# A helical minibinder for bacterial inorganic diphosphatase

The target is a bacterial inorganic diphosphatase, an enzyme that splits pyrophosphate into phosphate. The site consists mostly of loops, with exposed backbone and hydrophobic side chains, next to a helix.

Target sequence: MPKVEAVDYLNQKIDIIIDRPLGSKHPKYNFIYLLNYGYVPETISGDDEELDAYLLGVFEPVKNYTGKVITVIKRINDNDDKLIVVPEGVNYNNEQIRALTEFQERFFKSKIIRGIDHD

The starting binder has 73 residues: RKSAATIFAIVYAAIKYAEDLDIMEEQLERATELARRVYRGDPRELAAVDRGHAEAKRLLAREFERYRRAAGR

Folding the sequences together gives this model.
Amino acid sequence: MPKVEAVDYLNQKIDIIIDRPLGSKHPKYNFIYLLNYGYVPETISGDDEELDAYLLGVFEPVKNYTGKVITVIKRINDNDDKLIVVPEGVNYNNEQIRALTEFQERFFKSKIIRGIDHD
Amino acid sequence: RKSAATIFAIVYAAIKYAEDLDIMEEQLERATELARRVYRGDPRELAAVDRGHAEAKRLLAREFERYRRAAGR
Repeated sequence: MPKVEAVDYLNQKIDIIIDRPLGSKHPKYNFIYLLNYGYVPETISGDDEELDAYLLGVFEPVKNYTGKVITVIKRINDNDDKLIVVPEGVNYNNEQIRALTEFQERFFKSKIIRGIDHD
Repeated sequence: RKSAATIFAIVYAAIKYAEDLDIMEEQLERATELARRVYRGDPRELAAVDRGHAEAKRLLAREFERYRRAAGR
């Protein structure tokens, strides 16, 4: 499988598979997924696993989804970047994304990347 | 432009489908705290955070009560 960079997906419409549905408990850590979480099939990211994605704005557990990538969570220490995927026409600002992904991201150092940012 | 109500719509769905209510309760309080920081200085949005938290607490309490009745028969 070709190696990919999360930032190359910005603004793209992509298909993802959900393997941690909204409401599910993480098998190892003590948290509930507040949203649907999954991966882009047939990809290899910098950690040699498939590229992971948070799905925001879908209010029921799903098995897959086709949506638009609006941001990337860039992991600093473990090279395990995440996509932020949303329904077409839906957006979130960086602080909202941080609040909604903090349940998992609180355990890691990361930053949010959008295209050209005023910050 | 997104509001606090948008954040809580996701939280309400998570409460409905949560596999562990004790963990979900902790995460609700944490999400509410973060939402209040996001909207610091915006009275309208802070009021929306308070309303969203109150509704989420009611939903969670109902899920806990259903669990207690089933377990405490």

All structures and effects on binding described here are inferred by computation, and none has been observed in an experiment. Each mutant is made from, and compared with, the best design so far, called the template.

## The binder's first helix and N-terminus

What does A9R+I10Q do, given that binder A9 rests on target F59, and binder I10 on target F59 and L100?

Result: The modelled interaction gets much stronger, and this mutant becomes the template. R9 still rests on F59. Q10 keeps the isoleucine's contacts, touches target L35, and hydrogen-bonds to the backbone of target L34, G57 and V58. An amide can satisfy backbone groups that a hydrocarbon cannot, which probably explains the gain, although neither mutation is tested alone.

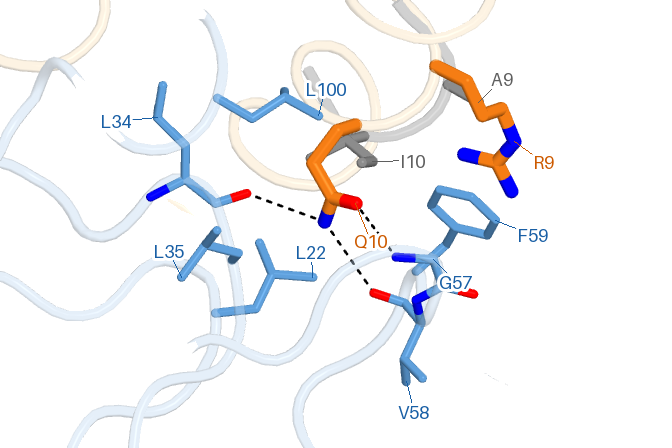
A9R+I10Q near target L34, G57, V58, F59 and L100, with old side chains in gray, new ones in orange and target residues in blue. In every panel, a dashed line is a polar contact in that particular model; the text goes by what most predictions agree on, which may be fewer bonds.

Binder R1 grazes target N91 and Q96, while binder R30 forms a salt bridge with target E102 and lies against the like-charged R106. What happens with R1L+R30S?

Result: The modelled interaction is about the same, so the template stays. Neither new residue keeps a lasting contact with the target. Losing the salt bridge may be offset by relief from the repulsion with R106.

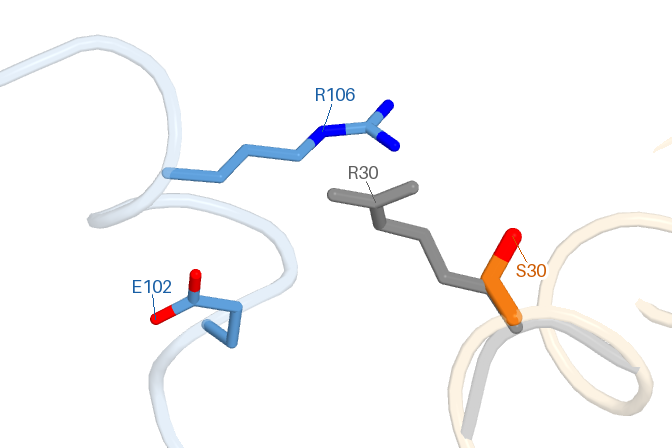
R30S beside target E102 and R106.

What if the same R1, with its light touch on target N91 and Q96, is changed alone, as R1S?

Result: The modelled interaction gets stronger, and R1S is carried forward. S1 hydrogen-bonds to target Q96 through its own backbone. A small polar residue may let the end of the chain settle against the target more easily than arginine or leucine does.

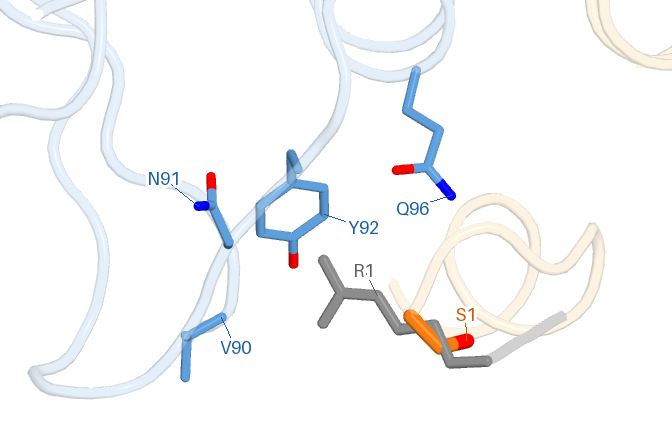
R1S with target V90, N91, Y92 and Q96.

Binder I7 leans on target Q96. How does I7M compare?

Result: There is little change in the modelled interaction, and the mutation is not kept. M7 leans on Q96 too, so one hydrophobic side chain seems to stand in for the other. Elsewhere, binder R30 loses contact with target R106.

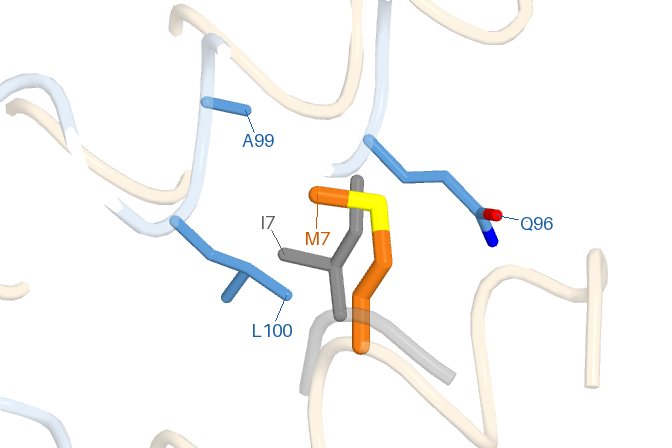
I7M next to target Q96, A99 and L100.

## The second helix and the loop before it

On the binder's second helix, L34 sits against target E102. What is the effect of L34T?

Result: The modelled interaction holds level, and the template is unchanged. T34 touches target A99 and E102. The salt bridge to E102 passes from binder R30 to binder R37, which suggests that this edge can rearrange at little cost.

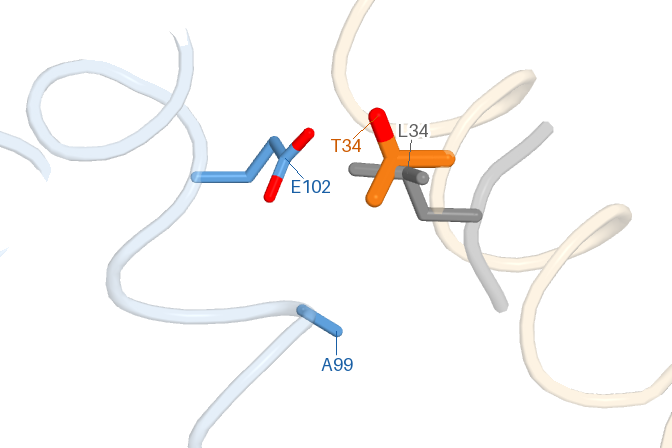
Binder mutation L34T facing target A99 and E102.

Binder I23 nestles among target K25, N30, F31 and I32, and binder R30 pairs with target E102 beside R106. What comes of I23Y+R30Y?

Result: This pair weakens the modelled interaction and is dropped. Y23 gains a hydrogen bond to target N30 but loses F31, while Y30 touches R106 and has no bridge to E102. A new salt bridge from binder D20 to target K25 does not make up the difference. Since R30S was tolerated, an aromatic ring fitting poorly at either position is a likelier cause than the lost bridge alone.

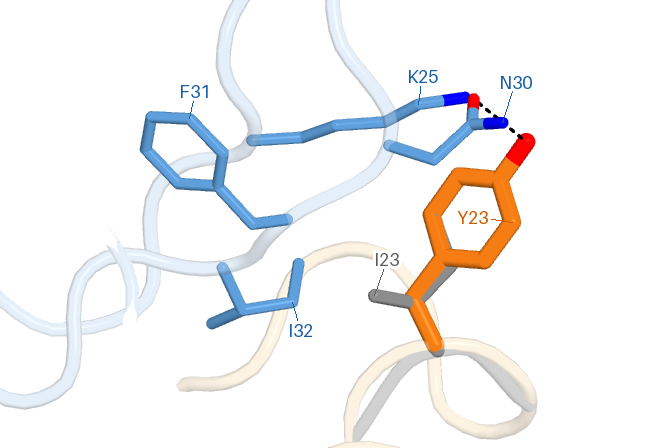
I23Y among target K25, N30, F31 and I32.

In the binder's loop, E19 bonds backbone to backbone with target G23, touches S24 and hydrogen-bonds to the backbone of K25. What does E19Y+I23D do, given that it also replaces the isoleucine lying on target K25 and N30 to I32?

Result: The modelled interaction gets weaker, and the template stands. Y19 keeps the bond to G23 but loses the one to K25. D23 gives up target F31, although both it and binder D20 form salt bridges with K25. Binder S1 also loses its bond to target Q96. The new charge pairs apparently cannot replace what is lost, but either mutation could be responsible.

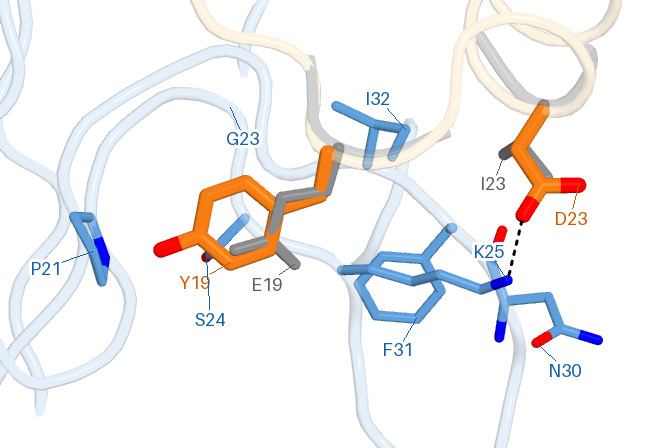
E19Y+I23D with target G23, S24, K25, N30, F31 and I32.

## Around target Y92 and Q96

Binder T6 lies against target Y92. What happens with the much larger side chain of T6W?

Result: The modelled interaction is essentially unchanged, so T6 stays. W6 touches target F59 as well as Y92 and hydrogen-bonds to the latter, while binder R30 parts from target R106. The contacts do not explain why the added interactions bring no gain.

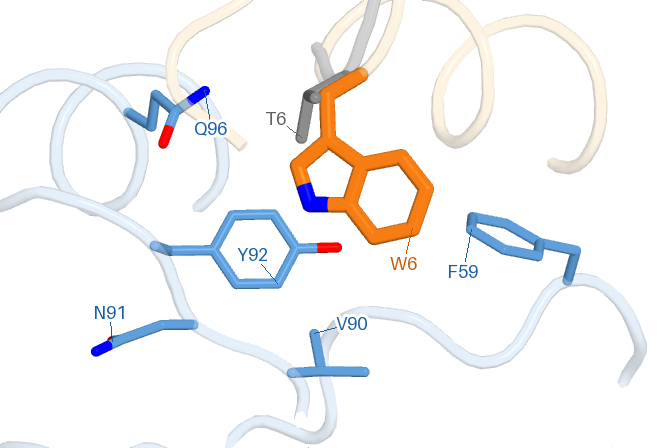
T6W near target F59, Y92 and Q96.

Binder K2 hydrogen-bonds through its backbone to target Q96, which binder I7 also touches. How does K2V+I7M fare?

Result: A stronger modelled interaction makes this the new template. V2 keeps the backbone bond and adds a contact with target Y92, and M7 reaches target L100 as well as Q96. Binder S1 trades its bond to Q96 for contact with target N93, and binder A13 and V38 pick up target L22 and Q96, respectively. Binder S3 loses its bond to Q96, and T6 leaves Y92. Because I7M alone made little difference on the same template, the gain probably comes from valine meeting the aromatic ring, perhaps with help from methionine.

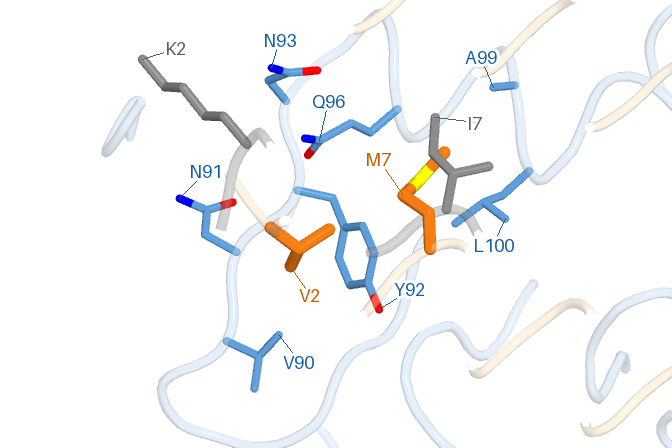
K2V+I7M with target Y92, N93, Q96 and L100.

## Across the target's loops

Binder A18 only brushes target G23, whereas binder I23 contacts target K25, N30, F31 and I32. What follows from A18Q+I23T?

Result: The modelled interaction stays much as it is, and neither mutation is kept. Q18 merely skims target G23 and I32. T23 holds on to N30, F31 and I32 and hydrogen-bonds to N30, while binder D20 pairs with K25. Threonine is branched like isoleucine and seems to preserve enough of its fit.

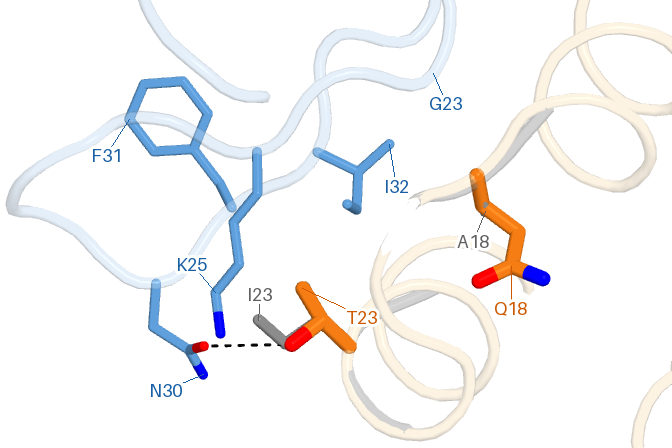
A18Q+I23T beside target G23, K25, N30, F31 and I32.

Binder Q10 hydrogen-bonds to the backbone of target L34, G57 and V58, and binder E33 has no stable partner on the target. What does Q10D+E33R do?

Result: The modelled interaction gets much weaker, and the mutant is set aside. D10 bonds to target G57 and Y92 but no longer to L34 or V58. R33 stays clear of the target, which points to Q10D as the likely cause. Aspartate is shorter than glutamine, cannot donate side-chain hydrogen bonds, and brings a charge close to the hydrophobic F59 and L100.

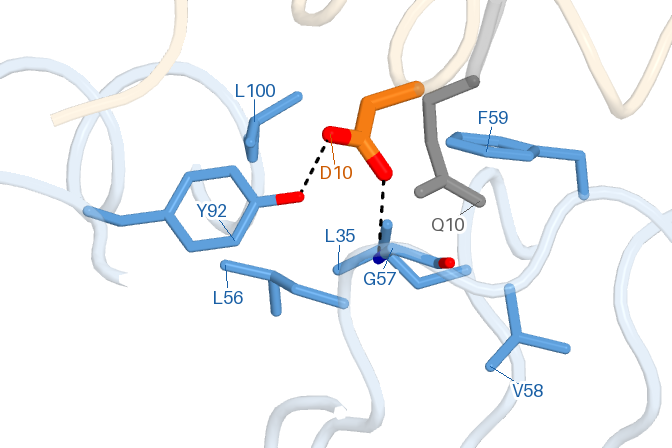
Q10D with target L35, G57, V58, F59, Y92 and L100.

With binder R9 resting on target F59, and binder I23 on target K25 and N30 to I32, what is the effect of R9E+I23L?

Result: No clear shift appears in the modelled interaction, and the template remains. E9 still rests on F59, so the sign of the charge here seems to matter little. L23 loses I32 but keeps K25, N30 and F31, and binder D20 bridges to K25. Leucine appears to be an adequate substitute.

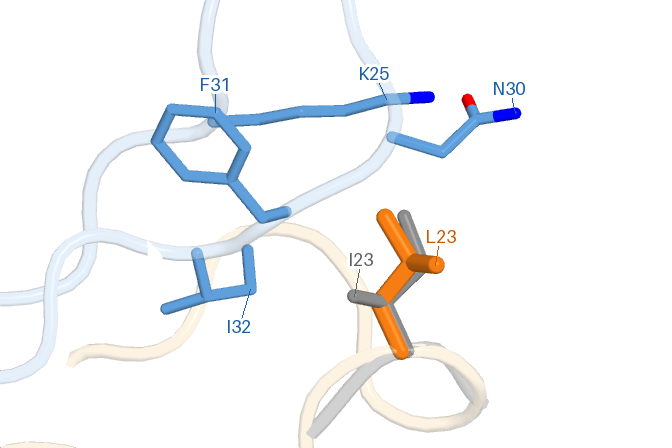
I23L against target K25, N30, F31 and I32.

Binder A13 sits on target L22 and F59. Binder Q27 lies along target F31 and I32 and hydrogen-bonds to the I32 backbone. What happens with A13P+Q27M?

Result: The modelled interaction is far weaker, and both mutations are discarded. P13 keeps the alanine's partners. M27 spreads onto target L34 and F103 but loses the backbone bond, and more distant contacts go too, including the salt bridge from binder R40 to target E95. Proline may distort the first helix, methionine may leave a backbone group unsatisfied, or both.

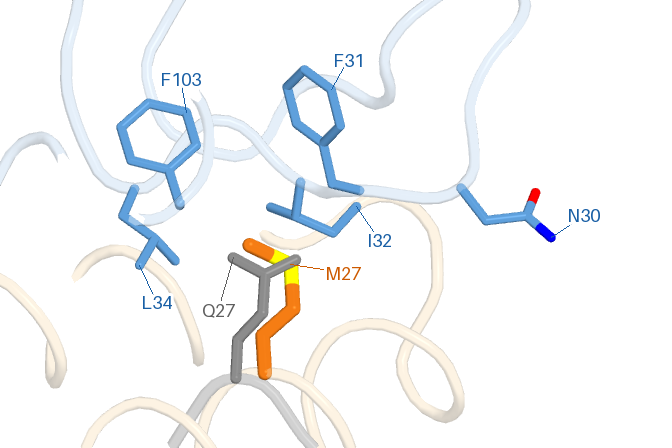
Q27M near target F31, I32, L34 and F103.

Binder M24 touches target L34. How does M24V compare?

Result: The modelled interaction is about as strong as before, so M24 is retained. V24 touches target I32 instead, while binder Q27 takes up contact with target L34, which may compensate for the shorter side chain.

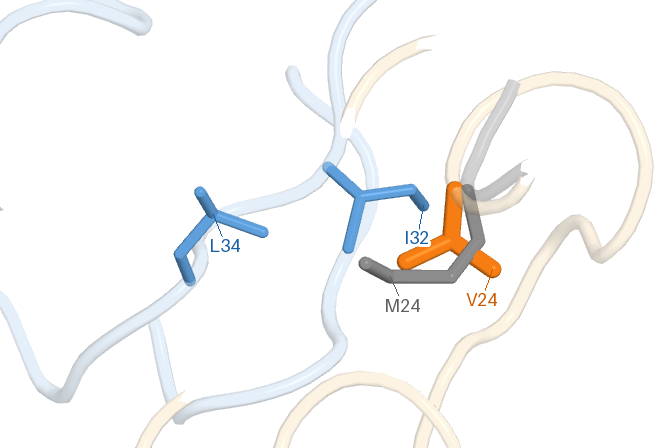
M24V with target I32 and L34.

What about Q10D+M24N, which replaces both the glutamine bonded to the backbone of target L34, G57 and V58 and the methionine touching target L34?

Result: The modelled interaction weakens sharply, leaving the template in place. D10 again bonds to target G57 and Y92 while losing L34 and V58, and N24 makes only glancing contact with target I32 and L34. M24N may contribute, but a large loss in both mutants carrying Q10D suggests that the glutamine is what matters most.

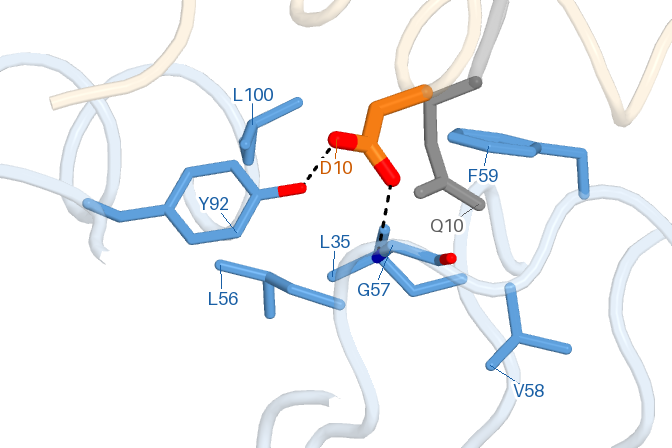
Q10D among target L56, G57, V58, F59, Y92 and L100.

## Beside target E95

Just past the binder's second helix, R40 forms a salt bridge with target E95. What does R40N do?

Result: The modelled interaction hardly moves, and the template keeps R40. N40 has no persistent contact with the target. The bridge probably contributes little, as is common for charge pairs exposed to water.

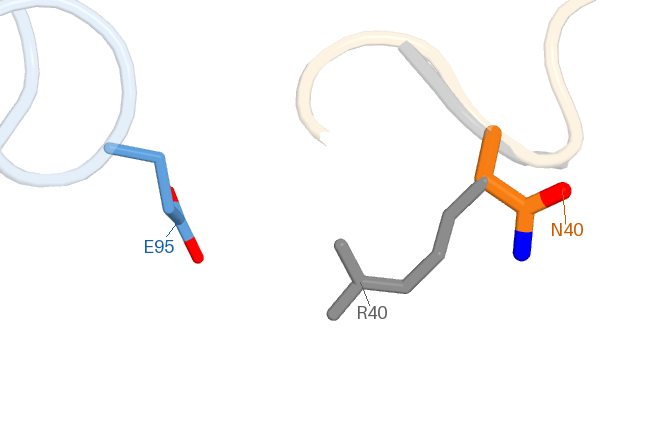
R40N next to target E95.

## The interface as a whole

The best design overall carries R1S+K2V+I7M+A9R+I10Q. Its modelled interaction is much stronger than that of the starting binder, and its interface is predicted with confidence.

Final sequence: SVSAATMFRQVYAAIKYAEDLDIMEEQLERATELARRVYRGDPRELAAVDRGHAEAKRLLAREFERYRRAAGR

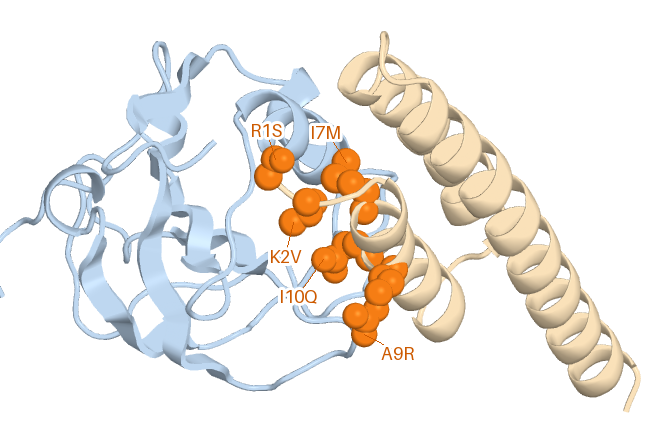
The final complex, with the target in pale blue, the binder in pale orange and side chains that differ from the start as orange spheres.

Above all, the predictions favor a binder that satisfies the backbone of the target's loops with neutral polar side chains. Glutamine at binder position 10 is the clearest case, reaching target L34, G57 and V58. Binder Q27 appears to do the same for target I32, and the charged E19 for target K25, though each is changed only alongside another mutation.

Around these bonds, the predictions favor compact side chains that fit closely: serine at binder position 1, valine at 2 against target Y92, alanine at 13, and isoleucine, leucine or threonine at 23 in contact with target F31. Binder positions 6, 7, 9, 24, 34 and 40 each tolerate a substitution, and the salt bridges to the target's helix seem individually dispensable.

The predictions argue most consistently against aspartate at binder position 10. They also disfavor proline at 13 with methionine at 27, tyrosines at 23 and 30 together, and tyrosine at 19 with aspartate at 23.